The target is coenzyme PQQ synthesis protein D (PqqD) from Bacillota.

Target sequence: MKIKNGFAKRKIADSNIVVPVGRATNDFNGMITLNDSGSFFWDCLTHETTIDKVVEKVISEYDIDTETAKRDIEKFIKMLEDNNLLEK

Starting nanobody, numbered sequentially along the chain: EVQLVESGGGVVQPGGSLRLSCAASGFTISSYSMYWYRQAAGIERELIASIDKGGTIIYADSVKGRFTISRDNSENTMYLQMNSLRAEDTGLYYCVKGTAVVYFGATVLDIDHWGQGTLVTVSS

A model of the two together, with the target as the first chain:
Amino acid sequence: MKIKNGFAKRKIADSNIVVPVGRATNDFNGMITLNDSGSFFWDCLTHETTIDKVVEKVISEYDIDTETAKRDIEKFIKMLEDNNLLEK
Amino acid sequence: EVQLVESGGGVVQPGGSLRLSCAASGFTISSYSMYWYRQAAGIERELIASIDKGGTIIYADSVKGRFTISRDNSENTMYLQMNSLRAEDTGLYYCVKGTAVVYFGATVLDIDHWGQGTLVTVSS
């Protein structure tokens, strides 16, 4: 799985903002504000990957357990699915 | 029918000030997230300021300290006070209405409507 092409991430104040560019406006007409956790997950998902690989990256960078990381990643992926941002 | 009508654009010298207005109709402005976007020639539209329905304000780093977003709920109008204007602030300024959905790590702002834009030109 990976995030669809055509989204620009920009830092605004203390937040990362994602907007569609070009043809991606057909898939999504809006803006996404990411906190630090969301920005980390976004970056992990910009290339083809799996939930398990993302979990490995999360637990190597943060002091949280595998089940919490997996649950949090799955919730973030639901955002991507609900908003038509995900290639499977 | 939802409408957003921007006004207050014009020609101003560097260091000058302008106040943009966005008159909203067809909805209550305080019930939604509202945005100012700008578009310079040859550049994609960029978010410059937002105010959510709870009153939380975000600015782009390029305008922070110089621009102030506000709204007057009794007039159903949003404003952008622009001070210390620079040549790079030249562009078409859009008022934008959105609906927010909160997720883990993300808030998704679904843009419902764009205004027609008001032109700001900063030139010496």

All structures and effects described here are computed predictions, plausible but untested by experiment.

The first trial combines Y103L and T107D in the binder's CDR3. Tyr103 rests on target Met79 and Asp82 and hydrogen-bonds to the latter, while Thr107 pairs its backbone with target Thr33. The mutations leave the nanobody a weaker predicted binder, so the starting design remains the reference, the best design so far. The variant cannot be placed reliably, but leucine lacks the hydroxyl that bonded to the aspartate, which may be part of the cost.

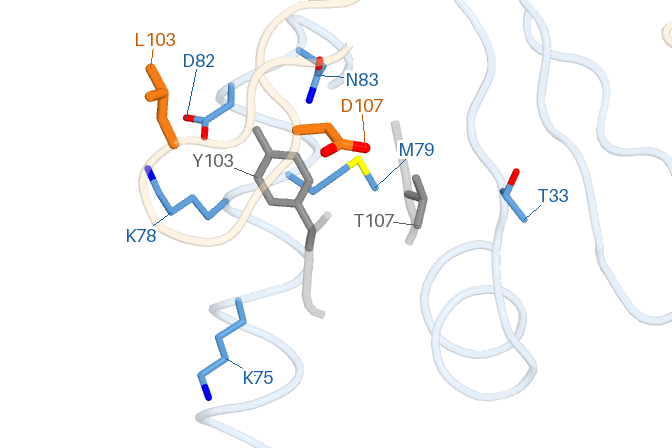
Y103L and T107D laid onto the reference pose near target Thr33, Met79 and Asp82, with old side chains gray, new ones orange and target residues blue. These views use one predicted model apiece and draw its polar contacts as dashes; the text goes by what most predictions agree on, which may be fewer bonds.

The next trial brings together I58T, Y103D and I111W. Besides Tyr103, these replace Ile58, which grazes target Ile12, and Ile111, which lies on target Gly30 and bonds through its backbone to target Asn29. The variant is predicted to associate far less readily than the reference. Its pose is uncertain, although an aspartate at binder position 103 could repel target Asp82.

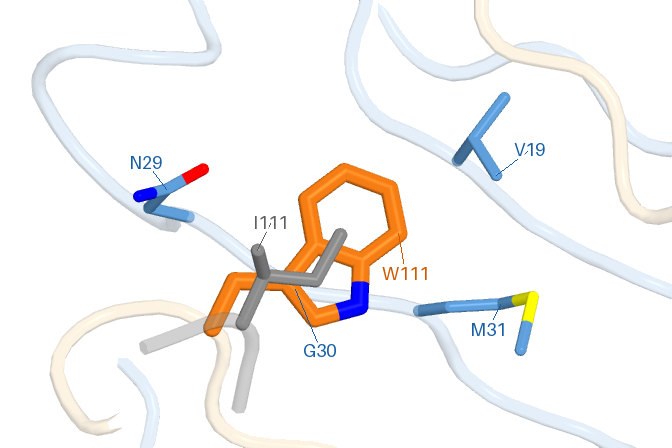
I111W beside target Asn29, Gly30 and Met31.

F104Y and A106M enlarge two nonpolar residues. Binder Phe104 sits against target Phe41, Asp72 and Lys75, and binder Ala106 against target Met79. Introduced together, the mutations severely compromise predicted affinity. No dependable pose emerges; the helical surface may lack room for the added hydroxyl, the longer methionine or both.

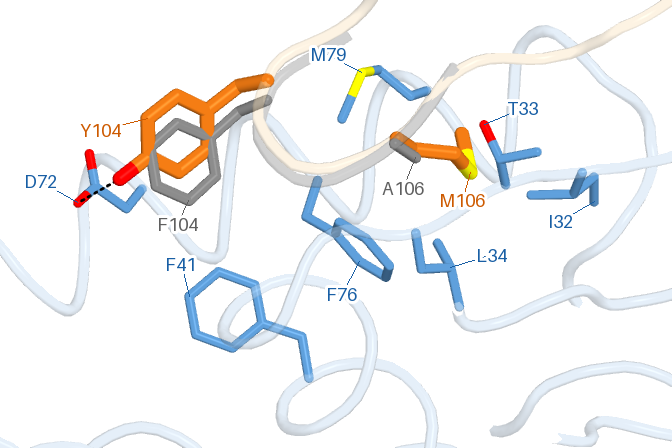
A106M and F104Y among target Leu34, Phe41, Phe76 and Met79.

A106H changes the same alanine, while L109D replaces a leucine that meets target Met31 through both side chain and backbone. The pair makes a much weaker binder in the model. Its contacts are unresolved, but burying a charge against methionine would be costly, and histidine may crowd the alanine's site.

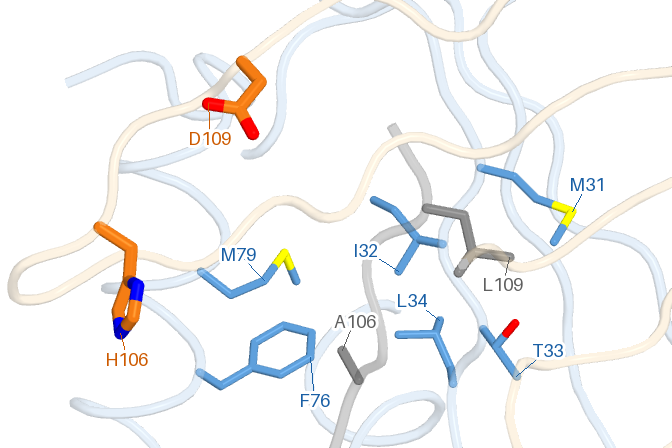
A106H and L109D laid onto the reference pose near target Met31, Leu34 and Met79.

Y59V, Y103F and V108Q alter a tyrosine that brushes target Ile12 and Ala13, the hydroxyl of binder Tyr103, and a valine nestled among target Phe28, Ile32, Met79 and Asn83. This variant is expected to associate far less readily than the reference. It has no trustworthy pose, though a polar amide in the valine's largely hydrophobic site and the missing hydroxyl are both plausible penalties.

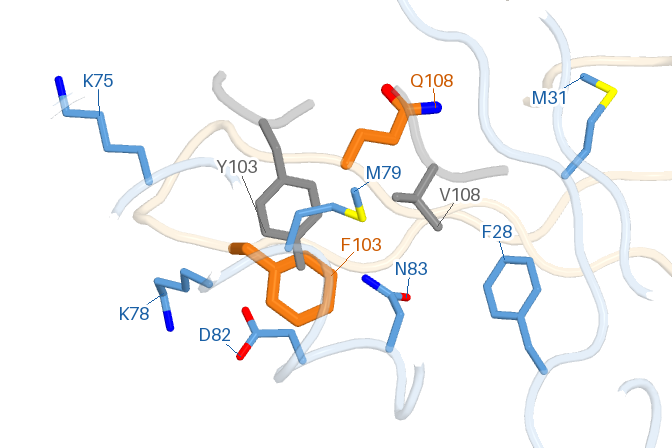
Y103F and V108Q laid onto the reference pose near target Phe28, Met79, Asp82 and Asn83.

V101R and I111F replace Val101, which has no lasting target contact, and Ile111, which covers target Gly30. In the binder they give a greatly improved predicted affinity, and the variant becomes the reference. Arg101 hydrogen-bonds to target Asn83, while Phe111 retains the backbone bonds and spreads across target Asn29, Gly30 and Met31. Elsewhere, binder Trp114 gains a hydrogen bond to target Asn29, and binder Phe104 reaches target Ser37. Arginine's reach and the ring's fit over glycine may both help, but their shares cannot be separated.

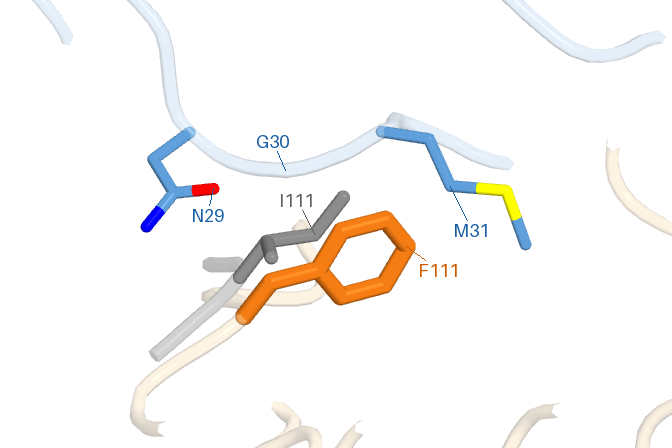
I111F with target Asn29, Gly30 and Met31.

F104W, L109Y and D110R change the ring beside target Phe41, the leucine on target Met31 and an aspartate that skims target Asn29. They leave a binder predicted to be weaker. Trp104 adds contact with target Phe76 and a hydrogen bond to target Asp72, and Tyr109 extends to target Thr33. Binder Arg101, however, trades target Asn83 for a salt bridge with target Asp82, close to the like charge of target Lys78. That rearrangement may offset the added packing.

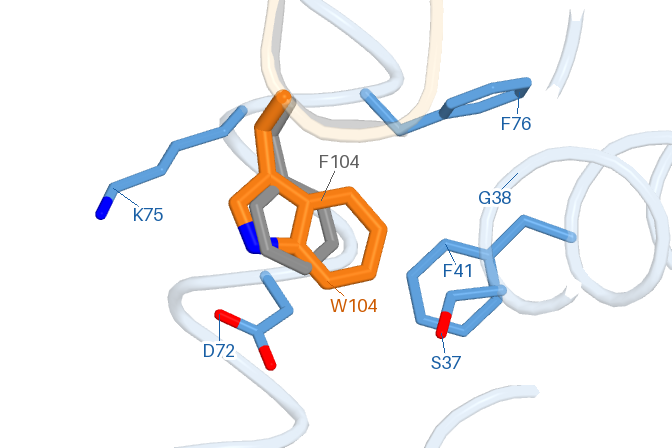
F104W among target Ser37, Phe41, Asp72, Lys75 and Phe76.

Y103T and T107L replace the tyrosine lying along target Lys78, Met79 and Asp82 and the threonine paired with target Thr33. The modelled variant associates far less readily than the reference. Its placement is unreliable, but threonine is probably too short to stand in for the tyrosine, and leucine may favor the paired strand less than a β-branched residue does.

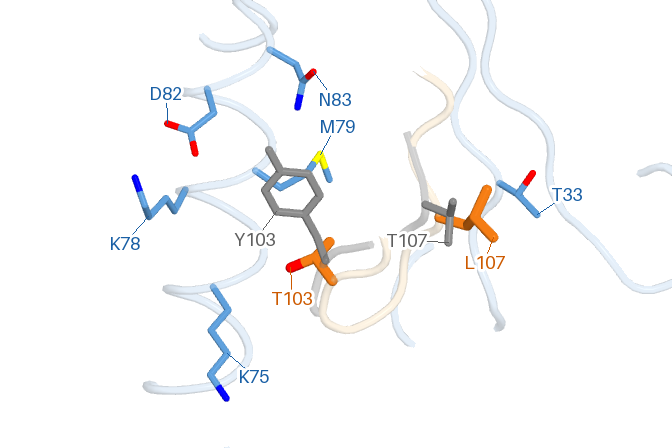
Y103T and T107L near target Thr33, Lys78, Met79 and Asp82.

I58Y, R101N and F104T act on the binder's light touch with target Ile12, its bond to target Asn83 and its ring against target Phe41. Together they sharply reduce predicted affinity. Tyr58 remains peripheral, Asn101 finds no steady partner, and Thr104 keeps only target Lys75. Binder Tyr103 also loses its packing against target Asp82. The shortened CDR3 side chains probably cost more than a new bond from binder Glu44 to the backbone of target Gly22 repays.

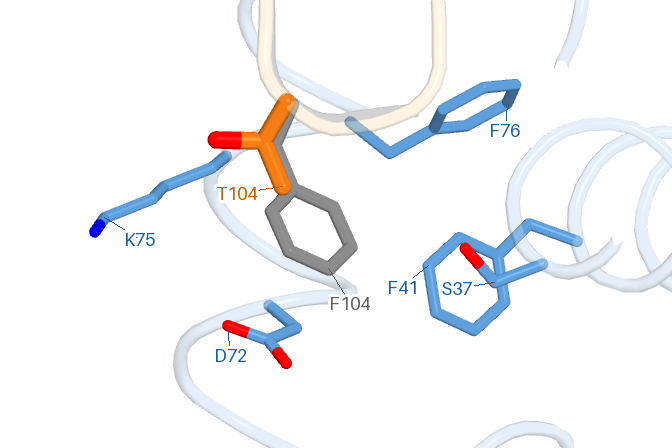
F104T with target Phe41, Asp72 and Lys75.

I58L, V102P and L109I change the isoleucine near target Ile12, a valine without steady contacts and the leucine on target Met31. They leave the nanobody a stronger predicted binder, and all three pass into the reference. Leu58 only grazes target Ala13 and Ser15, Pro102 has no steady partner, and Ile109 keeps the leucine's contacts. Binder Glu44 gains the bond to target Gly22, while binder Phe104 loses target Ser37. These contacts do not readily explain the gain; proline may stiffen the loop, or isoleucine may favor its extended backbone.

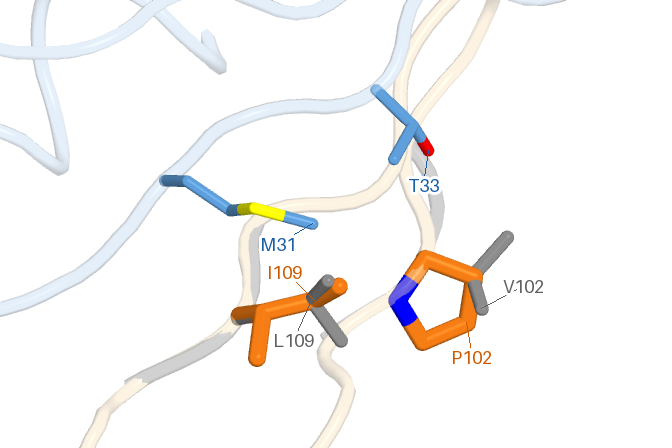
L109I and V102P with target Met31 and Thr33.

Y103W, G105S and D110H replace the tyrosine bonded to target Asp82, a glycine whose backbone pairs with target Asn35, and the aspartate near target Asn29. Association is predicted to be far less favorable than for the reference. Trp103 preserves the packing but not the hydrogen bond, Ser105 adds contact with target Ser37, and His110 touches the target only lightly. Binder Arg101 and Ala106 lose target Asn83 and Met79 respectively, which suggests a loosened hold on that helix.

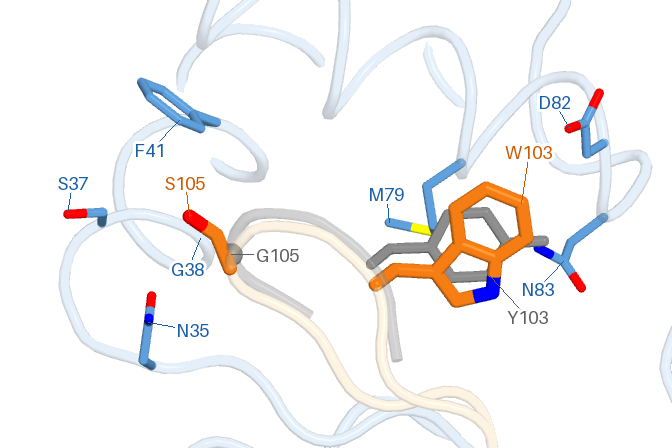
G105S and Y103W near target Asn35, Ser37, Met79 and Asp82.

Y103L, D110Q and F111T change the same tyrosine and aspartate, along with the ring spanning target Asn29 to Met31. Introduced into the binder, they give a heavily compromised computed affinity. No pose is convincing, but removing aromatic packing at both ends of the paired strand is a likely cause.

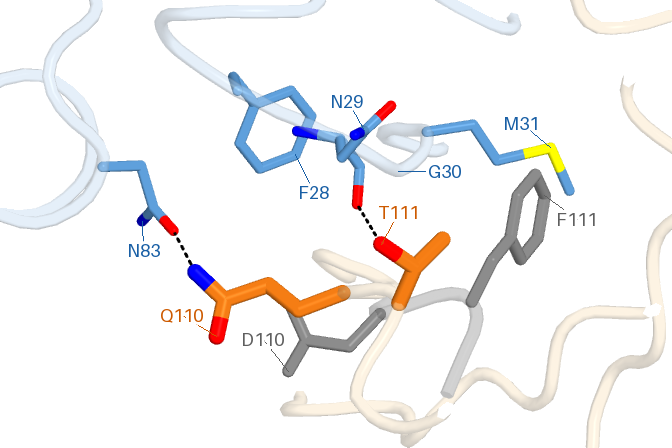
F111T and D110Q beside target Asn29, Gly30, Met31 and Asn83.

L58K, R101S and T107I replace the leucine near target Ser15, the arginine bonded to target Asn83 and the threonine opposite target Thr33. The result is a weaker binder in the model. Lys58 forms a hydrogen bond to target Ser15 and Ile107 maintains the backbone pairing, but Ser101 makes no stable contact. Losing the arginine is the most evident explanation, although it is not isolated.

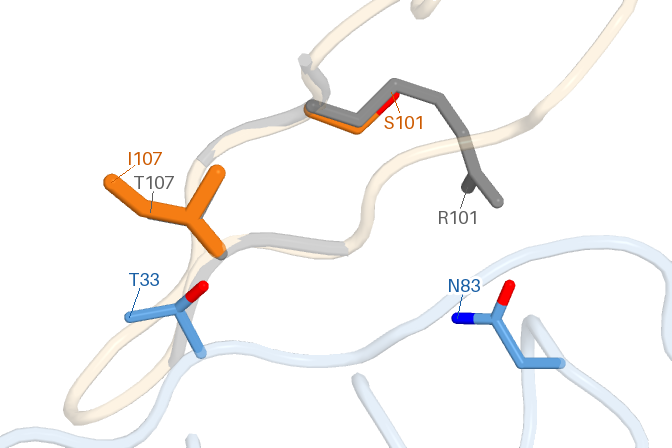
T107I and R101S with target Thr33 and Asn83.

Y35A, Y103L and I109Y alter binder Tyr35 and Ile109, both lying against target Met31, and the tyrosine on target Met79 and Asp82. The variant is expected to associate much less readily than the reference. Ala35 loses touch with the target, Leu103 retains only target Met79, and Tyr109 adds target Thr33. Binder Ala106 also loses its packing, and binder Phe111 one bond to target Asn29. These central losses probably outweigh changes at the edge, where binder Leu58 meets target Ile17 and binder Glu44 switches from target Gly22 to Thr25.

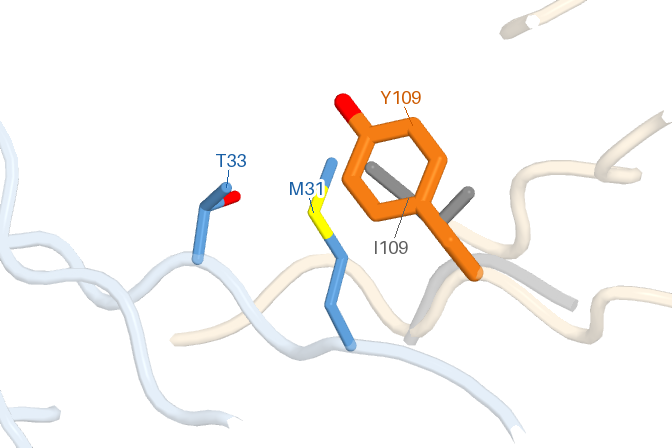
I109Y beside target Met31 and Thr33.

Y59T, G105Q and F111L replace the tyrosine brushing target Ile12, the glycine paired with target Asn35 and the ring over target Gly30. With these mutations predicted affinity is roughly conserved, and the reference stays as it is. Gln105 keeps the backbone pairing, adds a hydrogen bond to target Asn35 and lies against that residue and target Ser37. Leu111 gives up target Met31 and one bond to target Asn29, which also loses its bond from binder Trp114. Gains at one end of the strand may balance losses at the other.

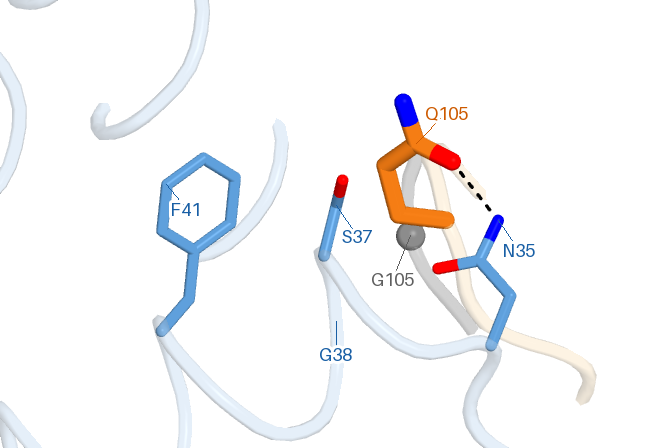
G105Q with target Asn35, Ser37, Gly38 and Phe41.

F104P, A106G and D110H remove the ring beside target Phe41, the methyl group on target Met79 and the carboxylate near target Asn29. They leave the nanobody a weaker predicted binder. Pro104 holds only target Lys75, and Gly106 merely skims the target. His110 bonds to target Asn83 in place of binder Arg101, while binder Tyr103 parts from target Asp82. Thinner packing against the helices is a likely reason.

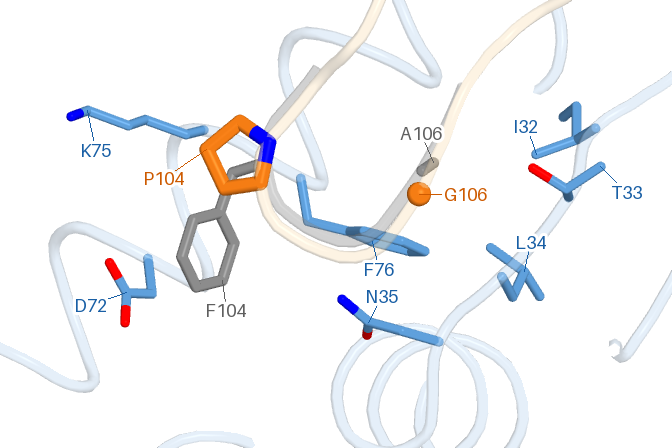
F104P and A106G near target Thr33, Leu34, Asn35 and Lys75.

R101G, G105Y and F111Y change the binder residues that meet target Asn83, Asn35 and the Asn29 to Met31 stretch, respectively. The variant is predicted to associate far less readily than the reference, and its pose is unsettled. Glycine cannot supply the arginine's side-chain bond, and a rigid ring at binder position 105 may fit less easily than flexible glutamine.

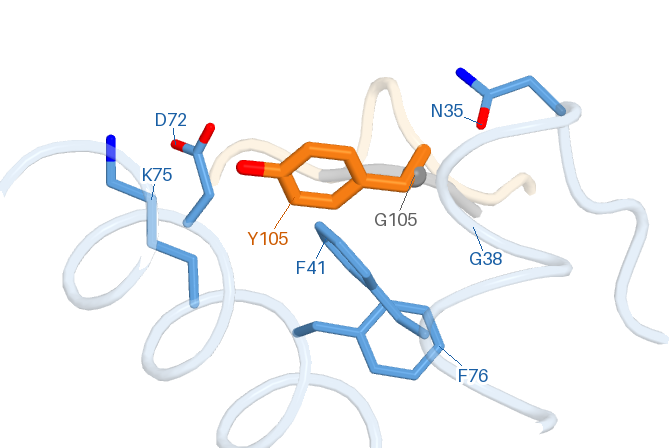
G105Y among target Asn35, Gly38, Phe41 and Asp72.

The best design overall carries I58L, V101R, V102P, L109I and I111F. It is predicted to bind far better than the starting design, with moderate confidence in the modelled interface.

Final sequence: EVQLVESGGGVVQPGGSLRLSCAASGFTISSYSMYWYRQAAGIERELIASIDKGGTILYADSVKGRFTISRDNSENTMYLQMNSLRAEDTGLYYCVKGTARPYFGATVIDFDHWGQGTLVTVSS

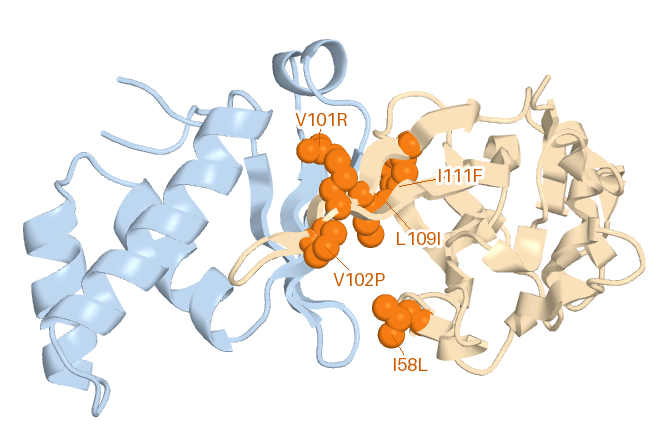
The whole final complex, with the target pale blue, the binder pale orange and side chains that differ from the start as orange spheres.

The predictions favor a binder whose CDR3 runs as a strand alongside the target, pairing the backbones of binder positions 105, 107, 109 and 111 with target Asn35, Thr33, Met31 and Asn29. Along this strand they favor threonine at 107, compact nonpolar residues at 106 and 108, isoleucine at 109 and phenylalanine at 111, with binder Tyr35 helping to cover target Met31. Against the helices, the preferred binder residues are Arg101 reaching target Asn83, Tyr103 packing on target Met79 and bonding to Asp82, and Phe104 beside target Phe41. Proline suits binder position 102, and 105 appears to accept glutamine as well as glycine.

Because the mutations come in groups, individual preferences remain inferences. The predictions argue against replacing binder Tyr103 or Phe104, shortening Arg101, resizing Ala106, or putting polar groups at binder positions 108 and 109. Extra contacts from larger side chains appear to be worth little when they come at the expense of the hydrogen bonds to target Asp82 and Asn83.